The target is an Imm8 family immunity protein from Saccharibacillus.

Target sequence: MLKPELQSFTVAQESCGEEADDFLIQIELDIGAESMQGSETFVIDVISPTRLEKTLELNETEFGRGMLITRNYDVSRVRSSIQKRLQTCSGETWAEIASNLSKYFRWEYD

Starting minibinder sequence: SRREEMLEELLRLKALAKEYRREGRRLAFGIPEARLAGDVEETEALAEEYRENQRELARVRREHAERYAEFAQ

Modelled complex:
Amino acid sequence: MLKPELQSFTVAQESCGEEADDFLIQIELDIGAESMQGSETFVIDVISPTRLEKTLELNETEFGRGMLITRNYDVSRVRSSIQKRLQTCSGETWAEIASNLSKYFRWEYD
Amino acid sequence: SRREEMLEELLRLKALAKEYRREGRRLAFGIPEARLAGDVEETEALAEEYRENQRELARVRREHAERYAEFAQ
């Protein structure tokens, strides 16, 4: 059983409002597996409830895949949550791992 | 050698595609932000840039596939 390994965590885009609880950030994750050479990129949007409400006022509805909702702009906590999710995405092949990761993150080859 | 040159070109195209994907994500992130700000002109400018970015990415991906087919023979 292979496990996903986080090789890189990057805040690629950031949009912060005037209030501390008004943010949306885009995280790029380079994820590989043991014995795999290299990695593939996955993306997740980390959004505060305040920012999500503003988005819903424009769009009415949103699908939640690729979204992590959190109250505070706390990168350490976000990284920890992502690491915990990765622990549930093991598989016998990389294809199986990537498929499991795609339930929560957006895969670069989608 | 010829084979080394073909491999270097495949690596270059893969890296270029990755750069276009990253730029595409930046543009796609910015479009709803401009819309939220009520900036119609910026929204349309970003949308045009995004369409061009996606056309370039498609071109790079096609070129990579063609070079890969040649290399794999």

All structures and binding effects described here are model predictions, not experimental findings.

The first mutant combines R21→Q, R35→T and L36→M. Binder R21 rests on target Y109, R35 on target L58, and L36 on target K54 and L58. For this mutant, the predicted strength of binding persists, and the starting sequence remains the working design. Q21 trades Y109 for a hydrogen bond to the target's E108 backbone. T35 and M36 keep the old contacts, suggesting some tolerance at these positions.

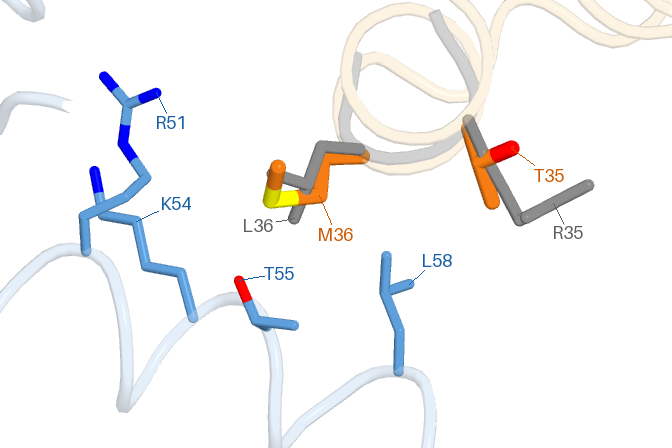
L36→M and R35→T near target K54 and L58, with old side chains gray, new ones orange and target residues blue. Only one of the repeated predictions is pictured each time, with dashes for its possible hydrogen bonds; the text follows the consensus of the predictions, so the two can differ.

The next mutant carries R21→Q, R25→E and F29→Y. Binder R21 touches target Y109, R25 pairs with target E28 and lies on V43, and F29 nestles among target Q13, E14, S15, L24 and Q26. According to the prediction, these edits make the binder far worse at holding the target. No reliable pose emerges. E25 may repel target E28, and the tyrosine hydroxyl may not fit the F29 site.

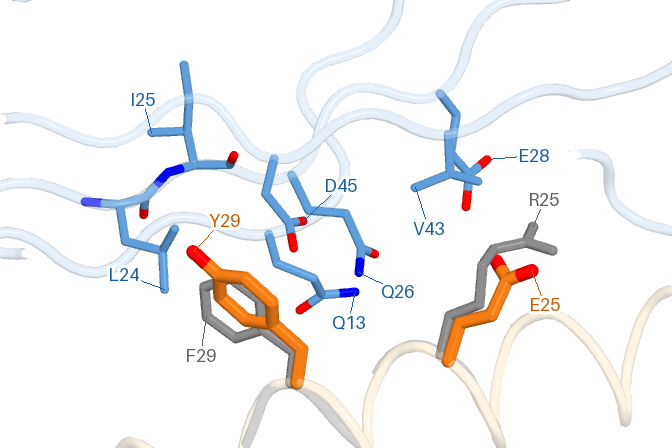
F29→Y and R25→E, overlaid on the working design's pose near target Q26, E28 and V43.

K18→H, R25→N and F29→M alter those same R25 and F29 sites, along with the salt bridge from binder K18 to target E108. Predicted affinity falls sharply, and the binder cannot be placed with confidence. Losing two long cations and an aromatic ring together is a plausible cause.

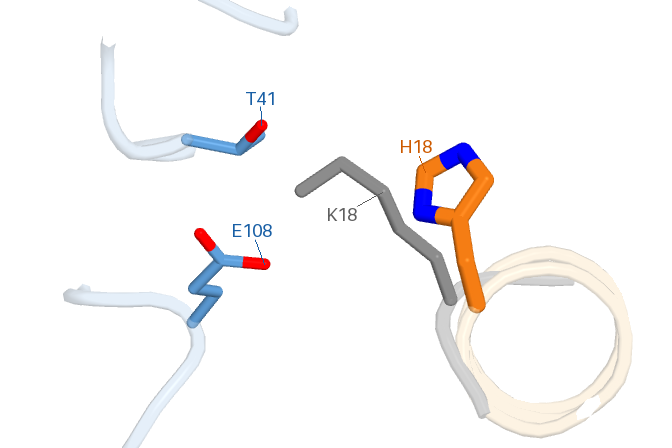
K18→H, overlaid on the working design's pose near target T41 and E108.

In L11→A, R35→A and E49→Q, only binder R35 has a steady partner, target L58. The modelled interface is better than that of the working design, and all three edits are carried forward. A35 merely grazes L58, the other two stay off the target, and binder E33 loses its salt bridge to target R51. The contacts do not explain the gain.

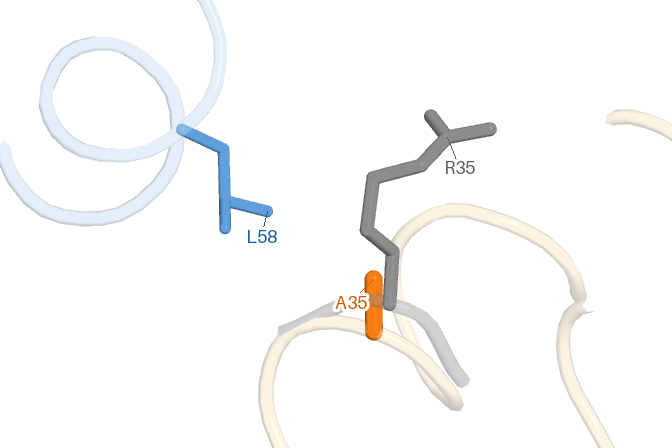
R35→A beside target L58.

A35→R and F71→Y replace the alanine grazing target L58 and a phenylalanine away from the interface. The computed strength of binding is about the same, so neither is kept. R35 lies against target L58 and hydrogen-bonds to N59, but these contacts apparently add little.

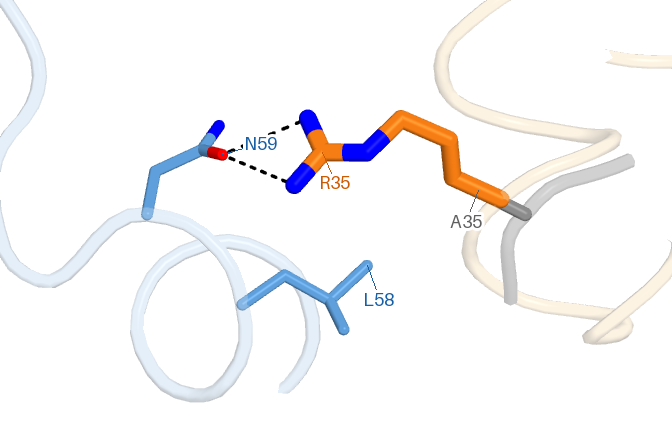
A35→R beside target L58 and N59.

Another mutant repeats A35→R and F71→Y and adds E8→A, at a binder position with no steady partner. The prediction makes it no better or worse at holding the target, and the working design stands. R35 again meets target L58, and binder E33 regains its bridge to target R51, without evident benefit.

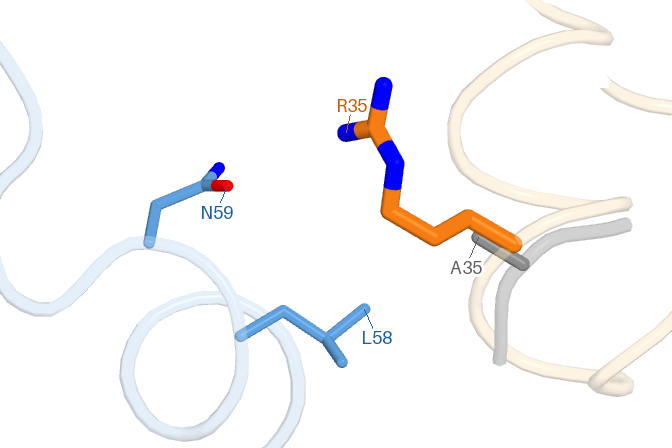
A35→R with target L58 and N59.

P32→G removes a proline that brushes target L58, and F71→Y accompanies it. Predicted affinity rises, and both edits join the working design. Neither new residue holds the target, but binder E33 recovers its packing on target S15 and its bridge to R51. Removing proline may ease strain in the first helix, although that edit is not tested alone.

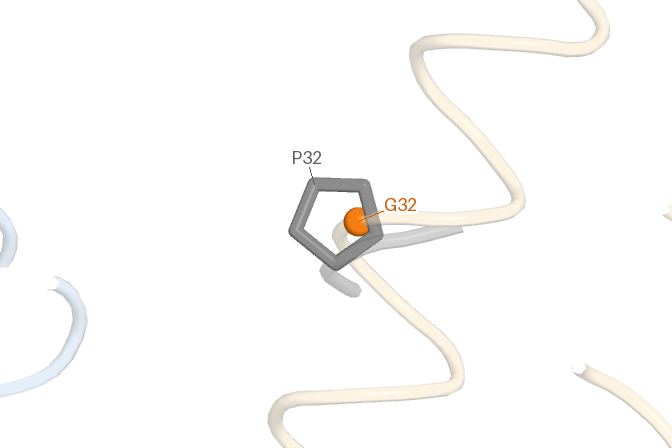
P32→G, with no target residue close enough to be drawn.

Next come K18→P, R21→D and L36→Y. Binder K18 bonds to target T41 and E108, R21 to the E108 backbone while resting on Y109, and L36 covers target K54 and L58. The modelled interface is much poorer than the working design's. Y36 hydrogen-bonds to K54 but leaves L58, P18 loses its partners, and D21 sits close to E108. Charge repulsion and a proline-distorted helix probably contribute.

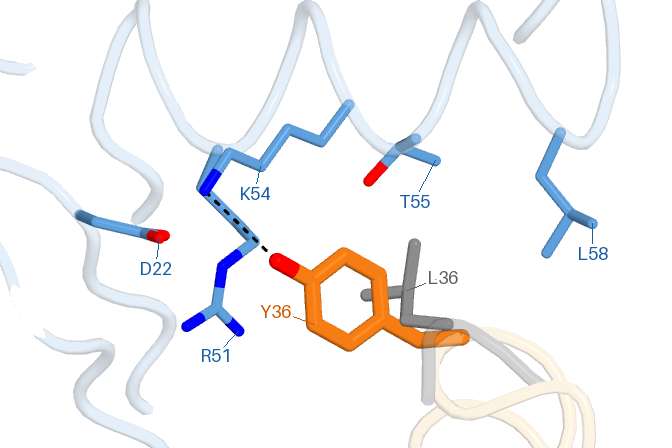
L36→Y near target R51, K54 and L58.

R25→N, E33→N and L36→E change the binder residues that meet target E28 and V43, S15 and R51, and K54 and L58, respectively. The predicted strength of binding shrinks greatly, with no dependable pose. Asparagine can form neither salt bridge, and glutamate likely suits the nonpolar L58 poorly.

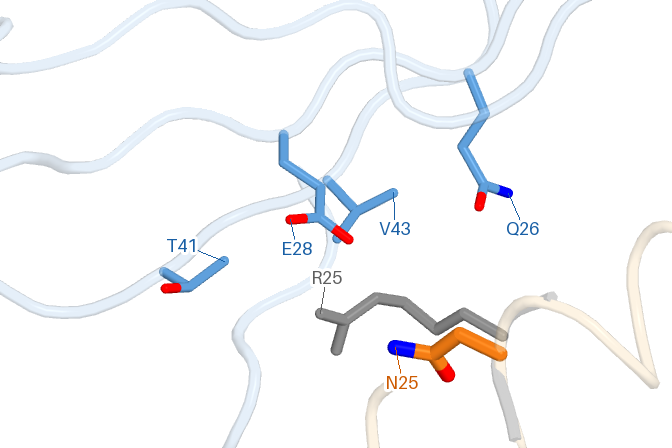
R25→N, overlaid on the working design's pose near target E28 and V43.

K14→N, F29→A and L36→G involve a faint contact with target Y109, the ring lying by target L24 and Q26, and the leucine on target K54 and L58. According to the prediction, this binder holds the target far less well. Its placement is uncertain, plausibly because alanine and glycine remove so much packing surface.

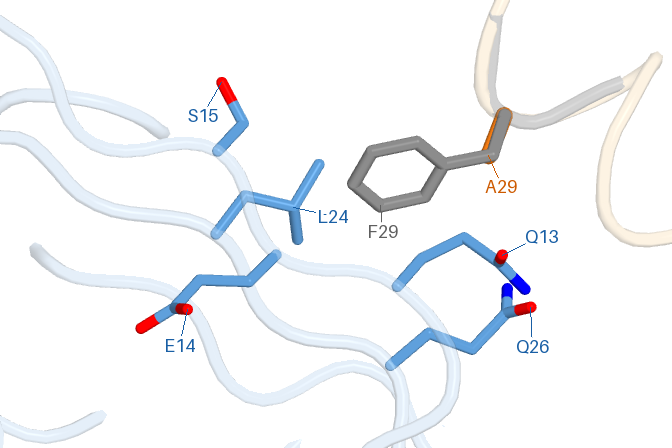
F29→A, overlaid on the working design's pose near target Q13, S15, L24 and Q26.

The following mutant combines E8→A, R21→F and A35→R. Binder E8 has no steady partner, R21 meets target E108 and Y109, and A35 skims target L58. Predicted affinity rises, and this becomes the working design. F21 settles against target T41, V43, W107 and E108, and R35 hydrogen-bonds to target N59. Binder R22 now bridges to target D30 as well as E28, while R25 gives up E28 and gains a backbone hydrogen bond with target Q26. Burial of the ring is the likeliest reason, since the other two edits brought no gain in an earlier mutant, though R21→F is not isolated.

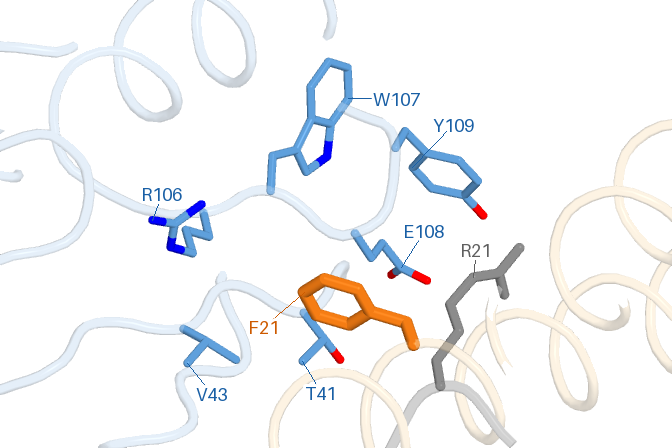
R21→F among target T41, V43, W107, E108 and Y109.

F21→R and E33→H replace that ring and the glutamate that binds target S15 and R51. The computed interface is worse than the working design's. R21 returns to target E108 and Y109, H33 keeps S15 but not R51, and binder R22 loses D30. This fits a preference for phenylalanine at 21, but the lost bridges may matter too.

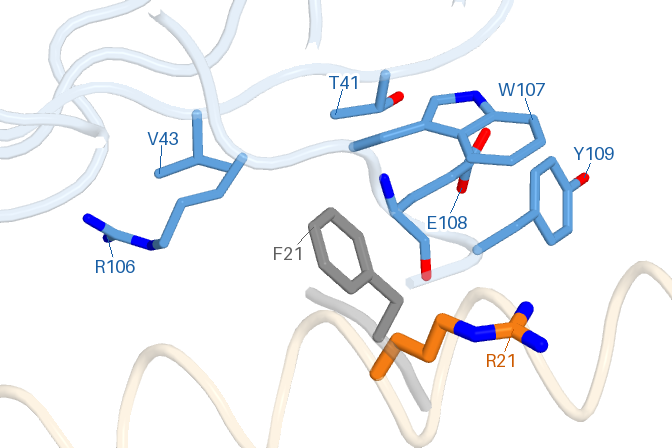
F21→R among target T41, V43, W107, E108 and Y109.

R22→N, R26→M and R35→K replace binder arginines that contact target E28 and D30, Q13, and N59, respectively. The modelled strength of binding drops steeply. N22 has no steady partner, M26 and K35 make only glancing contact, and binder K18 loses target E108. Binder R25 regains target E28, but this apparently cannot offset the lost charge pairs.

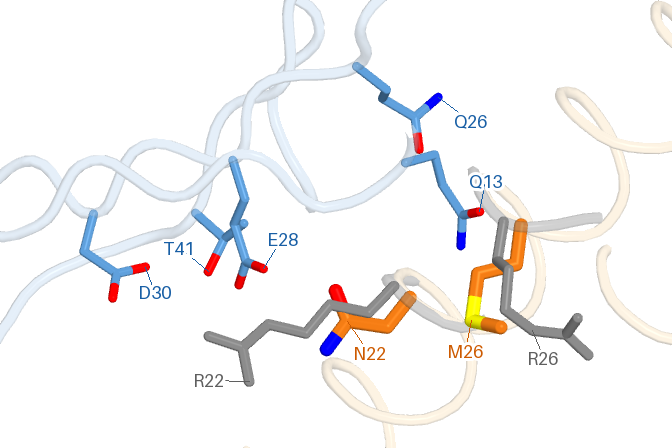
R22→N and R26→M near target Q13, E28 and D30.

R22→Y and E33→Y put aromatic rings where the binder pairs with target E28 and D30 and with target R51. The prediction makes this mutant far worse at holding the target and offers no trustworthy pose. These charged patches probably favor an opposite charge over bulk.

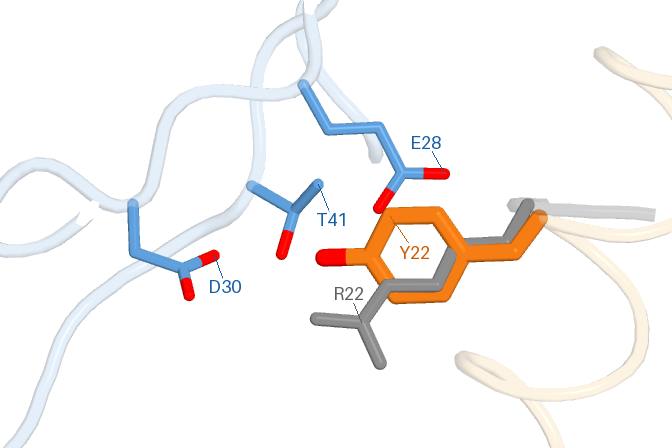
R22→Y, overlaid on the working design's pose near target E28, D30 and T41.

Another mutant carries K18→R, R25→K and R61→Q. Binder K18 binds target T41 and E108, and R25 meets target Q26 and V43. R61, on the second helix, bonds to the target's E108 backbone and rests on Y109. Predicted affinity falls a long way. Yet R18 keeps its partners and adds the target's S39 backbone, and K25 matches the old contacts. Q61 loses Y109 and binder F29 loses target I25, which may contribute, but the contacts hardly explain so large a fall.

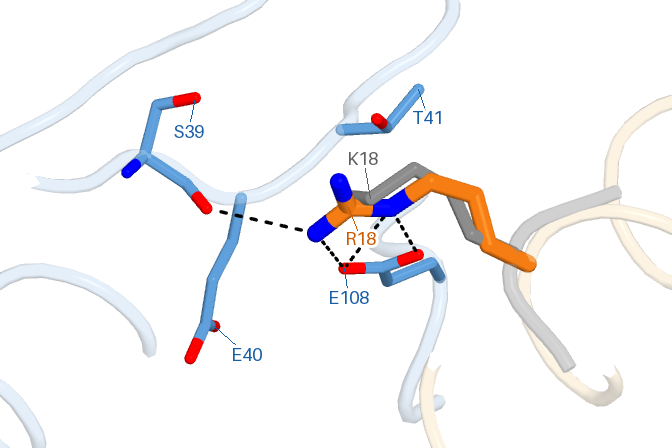
K18→R near target S39, T41 and E108.

R26→H, F29→I and L36→F alter the binder's contacts with target Q13, with the surface around L24 and Q26, and with K54 and L58. The modelled interface is far poorer than the working design's, and no convincing pose is found. Branched isoleucine may be unable to cover the surface that a flat ring does.

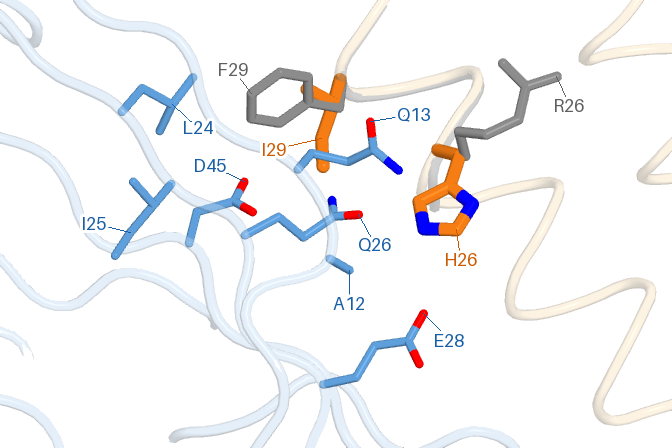
F29→I and R26→H, overlaid on the working design's pose near target Q13, L24 and Q26.

K14→E, F29→R and R35→K replace a residue grazing target Y109, the same ring, and the arginine bonded to target N59. The expected strength of binding shrinks greatly, and the pose is again unresolved. Arginine probably fits the ring's site badly, and E14 adds negative charge near the acidic end of the target.

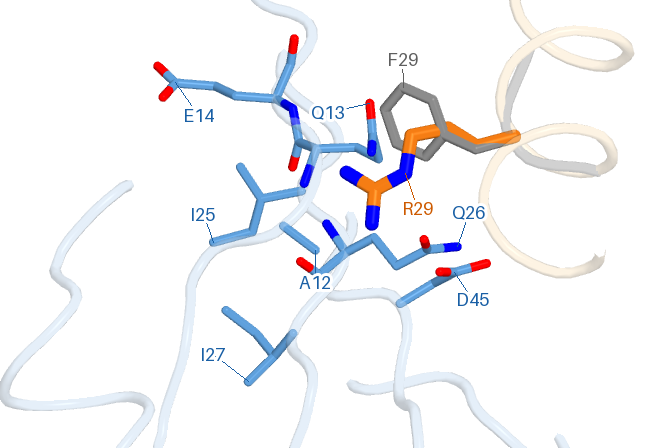
F29→R, overlaid on the working design's pose near target Q13, I25 and Q26.

The best design overall is therefore the one obtained with E8→A, R21→F and A35→R. It differs from the start by E8→A, L11→A, R21→F, P32→G, E49→Q and F71→Y, with R35 restored. It is predicted to bind far better than the starting design, through a confidently modelled interface.

Final sequence: SRREEMLAELARLKALAKEYFREGRRLAFGIGEARLAGDVEETEALAEQYRENQRELARVRREHAERYAEYAQ

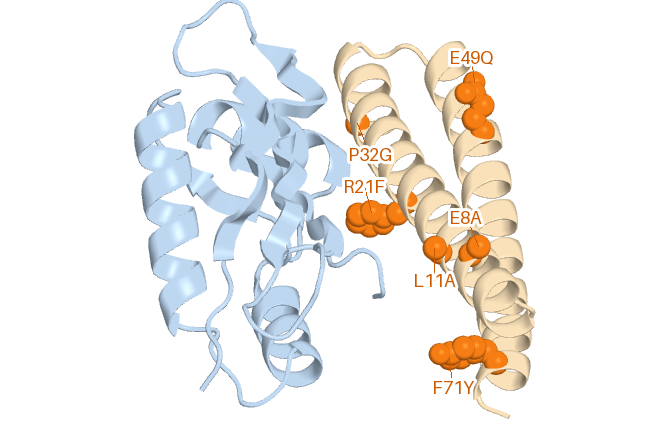
The final complex, with the target pale blue, the binder pale orange and side chains that differ from the start as orange spheres.

For this target, the predictions favor a helix that lays two phenylalanines on the target's strands: F21 against T41, V43 and nearby W107, and F29 against Q13 to S15 and L24 to Q26. Around them they favor complementary charges, with binder K18 facing target E108, R22 facing E28 and D30, and E33 facing R51. Binder arginines at 25, 26 and 61 supply packing on target V43, Q13 and Y109. Position 36 appears to suit leucine or methionine against target K54 and L58, while position 35 accepts several side chains.

The predictions disfavor acidic residues near target E28 or E108, proline at binder positions 18 and 32, and tyrosines in place of the charged pair R22 and E33. Every mutant that replaces F29 or R25 fares far worse, even with a similar side chain. Because edits always come in groups, these preferences remain inferences about individual positions.